Substitutions in a minibinder directed against KlcA from Xenorhabdus bovienii

The binder covered a largely helical surface of KlcA, where nonpolar and aromatic side chains lie alongside acidic ones and adjoining loops extend the site. The starting design, a 72-residue minibinder, met this surface mainly with its first helix, and also with its second helix and a loop. All structures and effects on binding described here were computed, and none was measured.

Target sequence: MTIKATEVSFQNHLSCLKRLFGRHSFRGGEIVHDFAFMLLENYRSNVWQCDSWKYYDLSCGGGYMAPITDKNFTIHVHGNGFSGMLSADAAGIAVTLFALNYFIWQAYEAGDHELNHWLIERQEWLKYYANQHSESEKILGAVR

Starting binder sequence: SDELVELLKAHVARAARRLAAKGRLTDEPIDAFVRYVDSQREQAAPFITAEQLAELDAFFGEKKAIIRGLRA

Co-folded model of the target and the binder:
Amino acid sequence: MTIKATEVSFQNHLSCLKRLFGRHSFRGGEIVHDFAFMLLENYRSNVWQCDSWKYYDLSCGGGYMAPITDKNFTIHVHGNGFSGMLSADAAGIAVTLFALNYFIWQAYEAGDHELNHWLIERQEWLKYYANQHSESEKILGAVR
Amino acid sequence: SDELVELLKAHVARAARRLAAKGRLTDEPIDAFVRYVDSQREQAAPFITAEQLAELDAFFGEKKAIIRGLRA
Repeated sequence: MTIKATEVSFQNHLSCLKRLFGRHSFRGGEIVHDFAFMLLENYRSNVWQCDSWKYYDLSCGGGYMAPITDKNFTIHVHGNGFSGMLSADAAGIAVTLFALNYFIWQAYEAGDHELNHWLIERQEWLKYYANQHSESEKILGAVR
Repeated sequence: SDELVELLKAHVARAARRLAAKGRLTDEPIDAFVRYVDSQREQAAPFITAEQLAELDAFFGEKKAIIRGLRA
């Protein structure tokens, strides 16, 4: 079954963040931006400081965020050695997956099993969507 | 709704912090920041109270002033 991504309207951005990160909705959005700054060369070094992002709901559940631009980003992941060029949409999926993984481990270490399982579901849903994406190999390679 | 106001403050504060980290700024990045802030304000206005909008305007004004002060 094909998973559809539906853009979330501005007034519902906070609700989208709550559906994606639970009680970490504010920090979740900020952590996504921190991973973009850390991992995406063009985002970090670009004099255009555009912090406008699209938010998407997935038809299977969960969602992701992505920068509003037609520019590509070069991602560098020192932990696994991955480097590659991604569209803004694919880069958004990748950095959202990094943010979800960050909170998954934090919830695990805190013993918050309910939040941990809840976040793992969102991570799995976004990985299913990434698997059908035209840039699937690069997205999944970056987040391995 | 108070959460929406705090979210937008966080977005603008992050943008200001990252821009300020570059040091002195030419006109182009300053103008882009002002447009970004104005866009956030305009998109939010239909969904918040007048008191909340005044709170945003005060916060956004402070961040604009900081960034404009970094002009090369």

In the starting model, binder Leu7 lay against target Leu14, Leu17 and Phe26, while binder Leu8, Gln43, Ala44 and Phe47 gathered around target Phe10. Binder Glu3 paired with target Lys18, and binder Arg14 and Arg18 reached the target's acidic residues. Each design carried one substitution and was compared with the reference, meaning the highest-ranking sequence up to that point, initially the starting design. Substitutions always refer to the binder.

Leu7→Arg, in the first helix, was predicted to be severely damaging. The leucine had rested against target Leu14, Leu17 and Phe26, whereas the arginine variant could not be placed on the target with confidence. A charged guanidinium group is costly to bury without a polar partner, which probably made it a poor match for this hydrophobic patch. Leucine was retained.

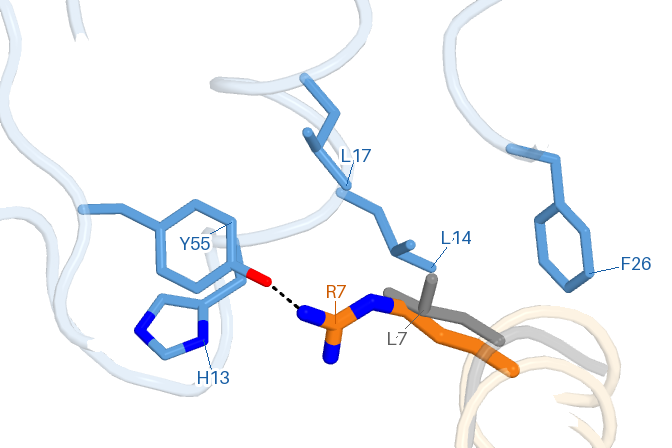
Binder Leu7→Arg near target His13, Leu14, Leu17, Phe26 and Tyr55, with the old side chain in gray, the new one in orange and target residues in blue. Dashes in these pictures mark polar contacts in a single prediction; a bond that most other predictions lack is treated as absent in the text.

Leu8→Phe made the binder much less likely to bind, by the model. This first-helix leucine had contacted target Phe10, and its replacement left no reliable bound arrangement to inspect. Two aromatic rings can pair favorably, but the larger, more rigid side chain may not have fitted among the binder residues already surrounding Phe10. The reference was unchanged.

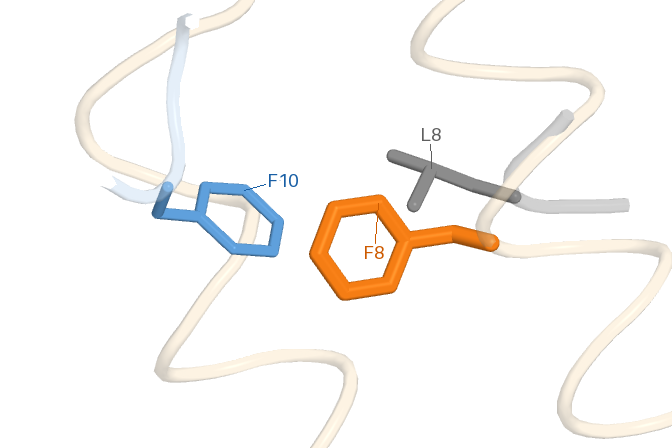
Binder Leu8→Phe beside target Phe10.

His11→Asn, also in the first helix, was predicted to be tolerated, ranking about level with the reference. The histidine had made only marginal contact with target Glu30, Asp51 and Tyr55, and the asparagine just grazed Asp51. Nearby, binder Arg14 lost its nonpolar contact with target Glu30. Exchanging one lightly engaged polar residue for another appeared to matter little here, and the substitution was not adopted.

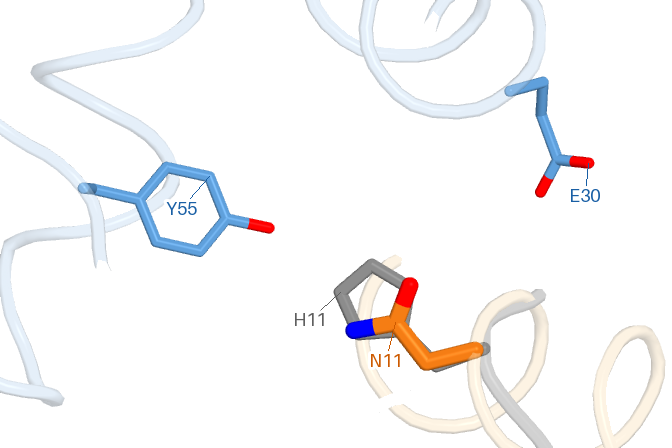
Binder His11→Asn with target Glu30 and Tyr55.

Ala10→Leu was predicted to strengthen binding considerably. From its place in the first helix, the alanine had scarcely reached target Glu30, whereas leucine lay against both Glu30 and Phe26. Further along the helix, binder Lys22 gained a hydrogen bond to the backbone of target Arg44. The longer nonpolar side chain plausibly filled unused space and extended the hydrophobic contact that binder Leu7 made with Phe26. This design became the reference.

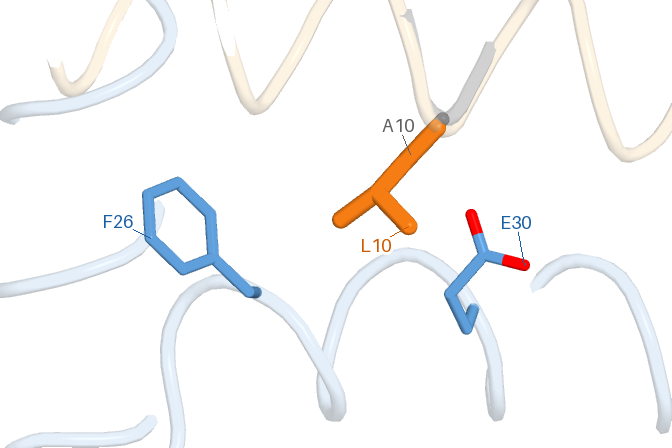
Binder Ala10→Leu with target Phe26 and Glu30.

The design carrying Ala44→Tyr ranked far lower than this new reference. The alanine, in the second helix, had touched target Phe10, and with tyrosine the model found no convincing complex. A methyl group allows a helix to approach an aromatic ring closely, so a bulky phenol may have obstructed that approach. Alanine was kept.

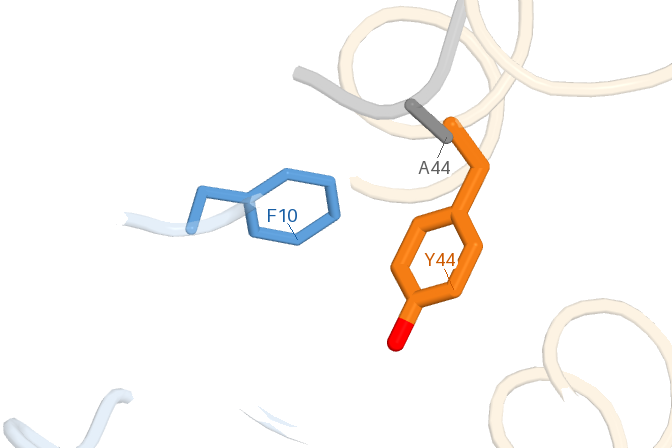
Binder Ala44→Tyr beside target Phe10.

Arg14→Lys was predicted to destabilize the complex substantially. This first-helix arginine had lain along target Glu30 and His33, forming a salt bridge with the former and a hydrogen bond with the latter. Lysine kept the contact and salt bridge with Glu30, added a hydrogen bond to its backbone and paired with Asp34, but no longer engaged His33. Binder Leu4 also gained contact with target Phe10. Since these additions did not compensate, positive charge alone seemed insufficient, and the broad guanidinium group may have been needed to engage Glu30 and His33 together. Arginine stayed.

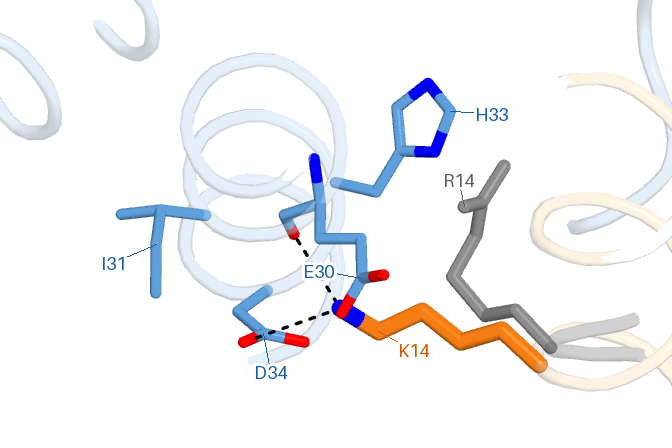
Binder Arg14→Lys among target Glu30, Ile31, His33 and Asp34.

Leu10→Trp was predicted to weaken binding sharply. Leucine had fitted against target Phe26 and Glu30, but the position of the tryptophan variant on the target was uncertain. Taken with the earlier gain over alanine, this suggested a space of limited size, which leucine filled and an indole ring exceeded. The reference kept Leu10.

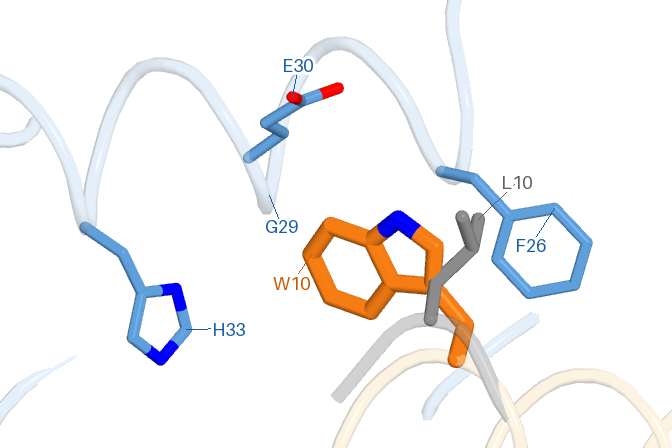
Binder Leu10→Trp with target Phe26, Gly29, Glu30 and His33.

With Leu4→Ala, near the start of the first helix, the binder was far less likely to bind, by the model. Both side chains only brushed target Leu14, so the contacts did not explain the size of the loss. The leucine may have supported the binder's own fold, although this was not established. The substitution was discarded.

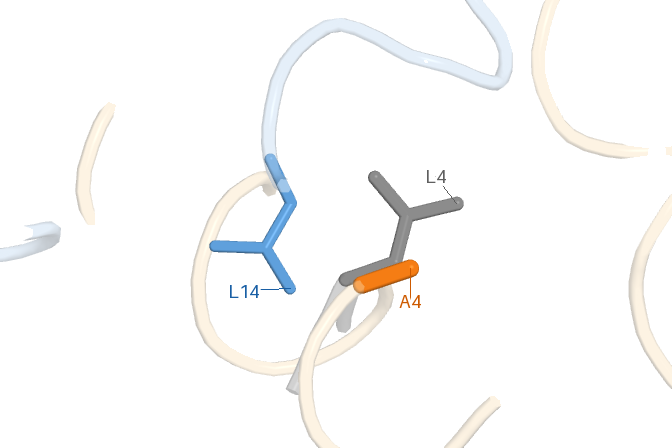
Binder Leu4→Ala near target Leu14.

His11→Asn, now made in the reference containing Leu10, was predicted to be advantageous. Histidine had been in slight contact with target Glu30 and Tyr55, and asparagine was in equally slight contact with His33, while binder Lys22 lost its hydrogen bond to the backbone of target Arg44. These changes offered no clear reason for the gain. The same substitution had been neutral beside Ala10, so its value may have depended on the neighboring residue. The Ala10→Leu/His11→Asn design became the reference.

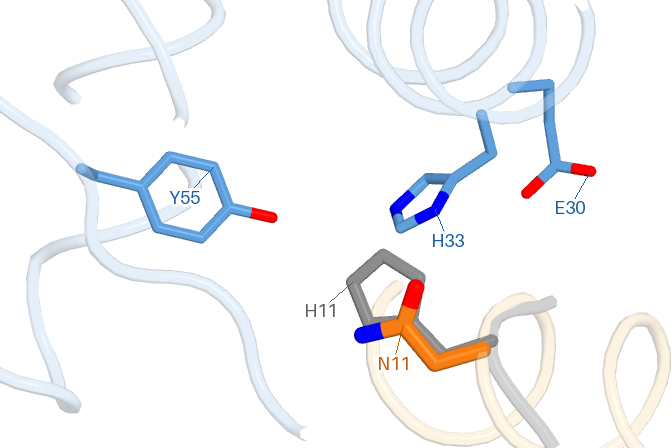
Binder His11→Asn with target Glu30, His33 and Tyr55.

Arg18→Glu, later in the first helix, was predicted to be highly damaging. Arginine had formed a salt bridge with target Asp34 and rested against Phe37. Glutamate preserved the contact with Phe37, but lost the salt bridge and brought a negative charge close to target Asp51. Trading attraction for repulsion on this acidic surface was the likely cause, and recovery of the hydrogen bond from binder Lys22 to the backbone of target Arg44 did not offset it. Arg18 was retained.

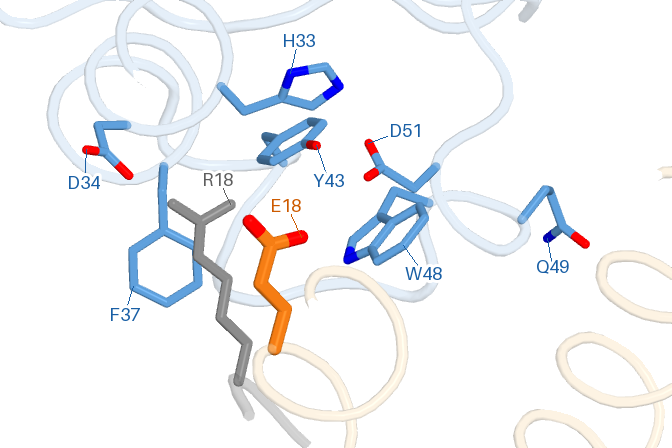
Binder Arg18→Glu among target His33, Asp34, Phe37, Tyr43, Trp48, Gln49 and Asp51.

Leu7→Ala ranked far below the reference. Where leucine had contacted target Leu14, Leu17 and Phe26, the alanine variant gave no dependable model of the complex. Alanine is nonpolar and favors helices, but its methyl group was presumably too short to reach into the patch. Avoiding charge at this position was therefore not enough, and leucine remained.

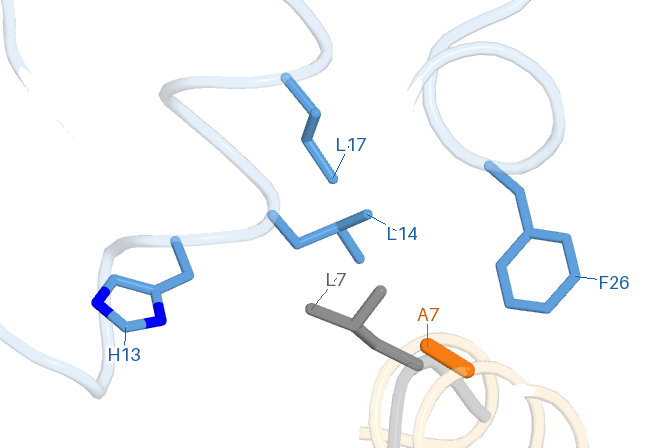
Binder Leu7→Ala with target His13, Leu14, Leu17 and Phe26.

Phe47→His, in the loop after the second helix, was predicted to stabilize the complex. Both rings lay against target Gln11, and the new contacts arose elsewhere, between binder Arg18 and target Val47 and between binder Leu19 and target Trp48. A smaller, more polar ring may have suited the glutamine better or let the binder settle slightly differently, but the local contacts did not reveal the cause. His47 was carried forward with Leu10 and Asn11 as the reference.

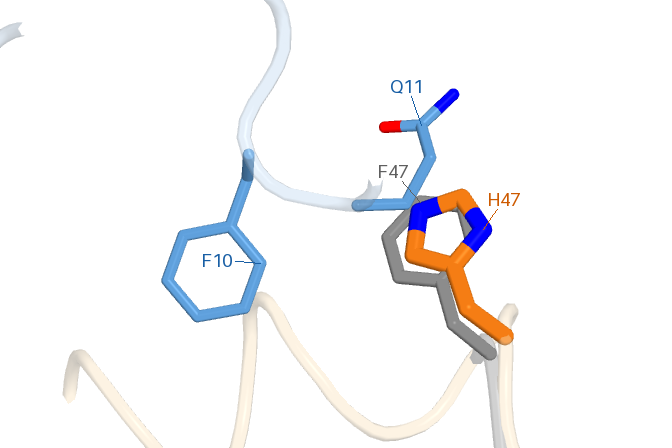
Binder Phe47→His beside target Phe10 and Gln11.

Arg14→Met was predicted to weaken binding greatly. Methionine still lay along target Glu30 and His33, but could form neither the salt bridge to Glu30 nor the hydrogen bond to His33. Lysine had supplied charge without the His33 contact, and methionine supplied that contact without charge or hydrogen bonding. Together they suggested that this position needed the combination offered by arginine, which was kept.

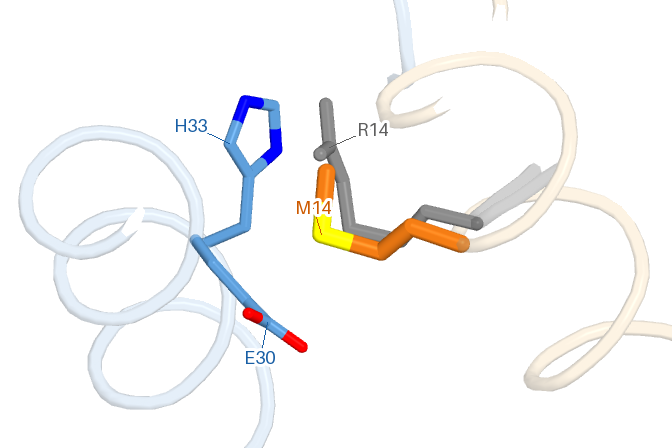
Binder Arg14→Met with target Glu30 and His33.

Leu7→Ile made binding much less likely, by the model. In this reference, leucine was seated against target His13, Leu14, Leu17 and Phe26, whereas isoleucine only skimmed the last three. At the other end of the interface, binder Arg18 lost contact with target Val47, and binder Leu19 and Pro29 lost target Trp48, although binder Tyr36 gained contact with target Cys50. Because the two isomers have the same volume, the result pointed to shape: isoleucine branches next to the backbone and may have filled the patch poorly, shifting the binder as a whole. The reference was unchanged.

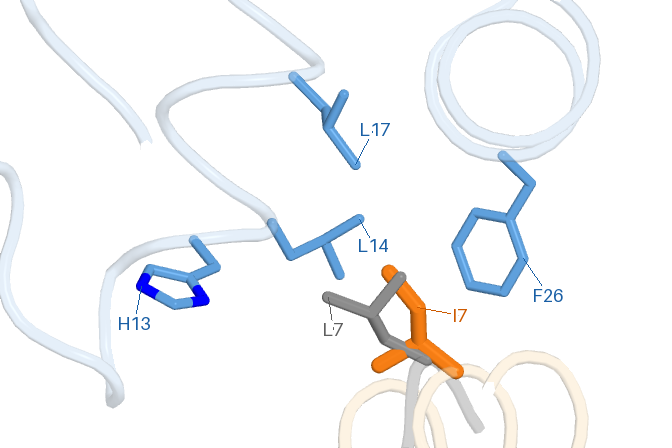
Binder Leu7→Ile with target His13, Leu14, Leu17 and Phe26.

Arg18→Tyr ranked lower than the reference. Like arginine, tyrosine contacted target Phe37 and Val47 and hydrogen-bonded to the backbone of His33. It also lay against His33 and made hydrogen bonds to the side chain and backbone of Asp34, but the salt bridge with Asp34 was gone. The smaller penalty than for glutamate was consistent with a site that preferred a positive charge, accepted a neutral side chain less well and disfavored a negative one most. Arginine was again retained.

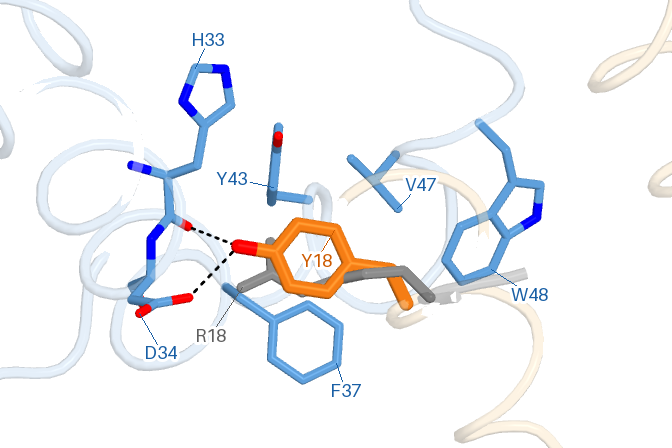
Binder Arg18→Tyr among target His33, Asp34, Phe37, Tyr43, Val47 and Trp48.

Arg17→His was predicted to destabilize the complex markedly. This first-helix arginine had formed a salt bridge with target Glu30, whereas histidine made no persistent contact with the target. Binder Lys22 also lost a hydrogen bond to the backbone of target Ser45. Being shorter and mostly uncharged at neutral pH, histidine probably could not sustain the ion pair. The substitution was not adopted.

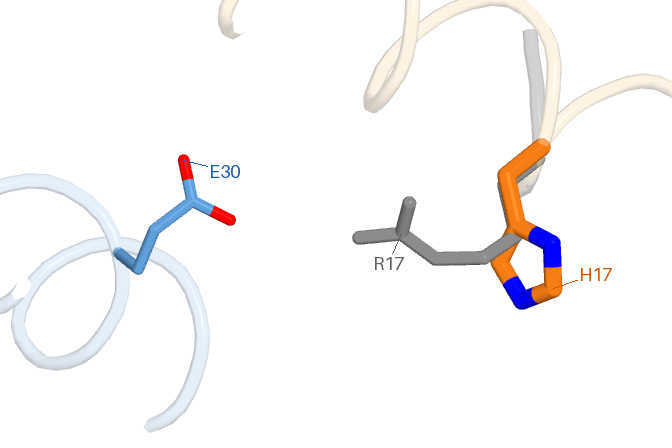
Binder Arg17→His near target Glu30.

Leu7→Val was predicted to be strongly damaging. In place of the leucine's contacts with target His13, Leu14, Leu17 and Phe26, no trustworthy binding mode emerged. Valine branches near the backbone as isoleucine does, is shorter and is less favorable in a helix than leucine. All four replacements at this position were thus consistent with a need for leucine's particular reach, shape and nonpolar character, and it was kept.

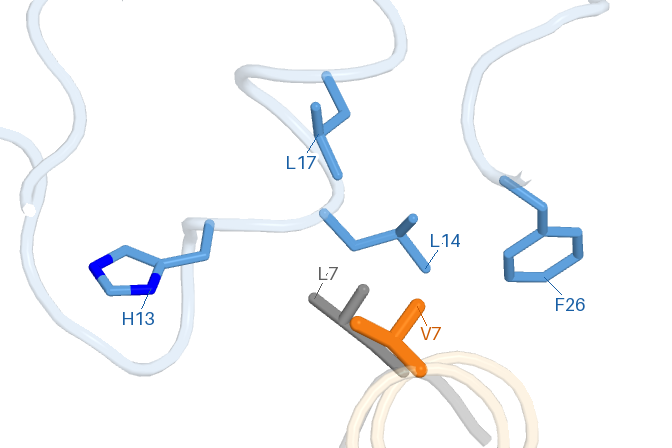
Binder Leu7→Val with target His13, Leu14, Leu17 and Phe26.

The best design overall was Ala10→Leu/His11→Asn/Phe47→His. It ranked far higher than the starting design, and its interface was modelled with confidence.

Final binder sequence: SDELVELLKLNVARAARRLAAKGRLTDEPIDAFVRYVDSQREQAAPHITAEQLAELDAFFGEKKAIIRGLRA

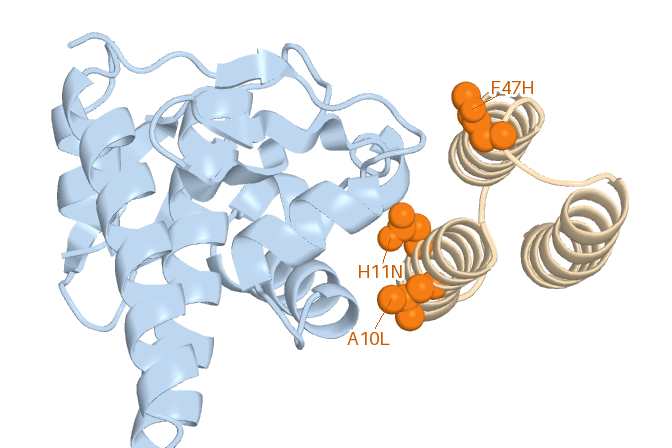
The whole final complex, with the target in pale blue, the binder in pale orange and the side chains that differ from the starting design as orange spheres.

Taken together, the predictions favored a binder whose first helix matched both the hydrophobic and the acidic parts of the KlcA surface. The hydrophobic part preferred leucine at binder position 7, against target His13, Leu14, Leu17 and Phe26, and another at position 10 to extend the cover of Phe26. The acidic part preferred arginines at binder positions 14, 17 and 18, with Arg14 bridging target Glu30 and His33, Arg17 also pairing with Glu30, and Arg18 pairing with Asp34 beside Phe37 and Val47. Around target Phe10, binder Leu8 and Ala44 were favored over larger aromatic residues. Binder Leu4, Asn11 (alongside Leu10) and His47 were also preferred, for less evident reasons. The final model further placed binder Leu19, Lys22, Pro29 and Ala32 around target Trp48 and paired binder Glu3 with target Lys18, but these positions were not varied. The predictions argued against charged, short or β-branched side chains at binder position 7, bulky rings at positions 8, 10 and 44, and replacement of any of the three arginines, even by lysine at position 14, with a negative charge at position 18 especially to be avoided.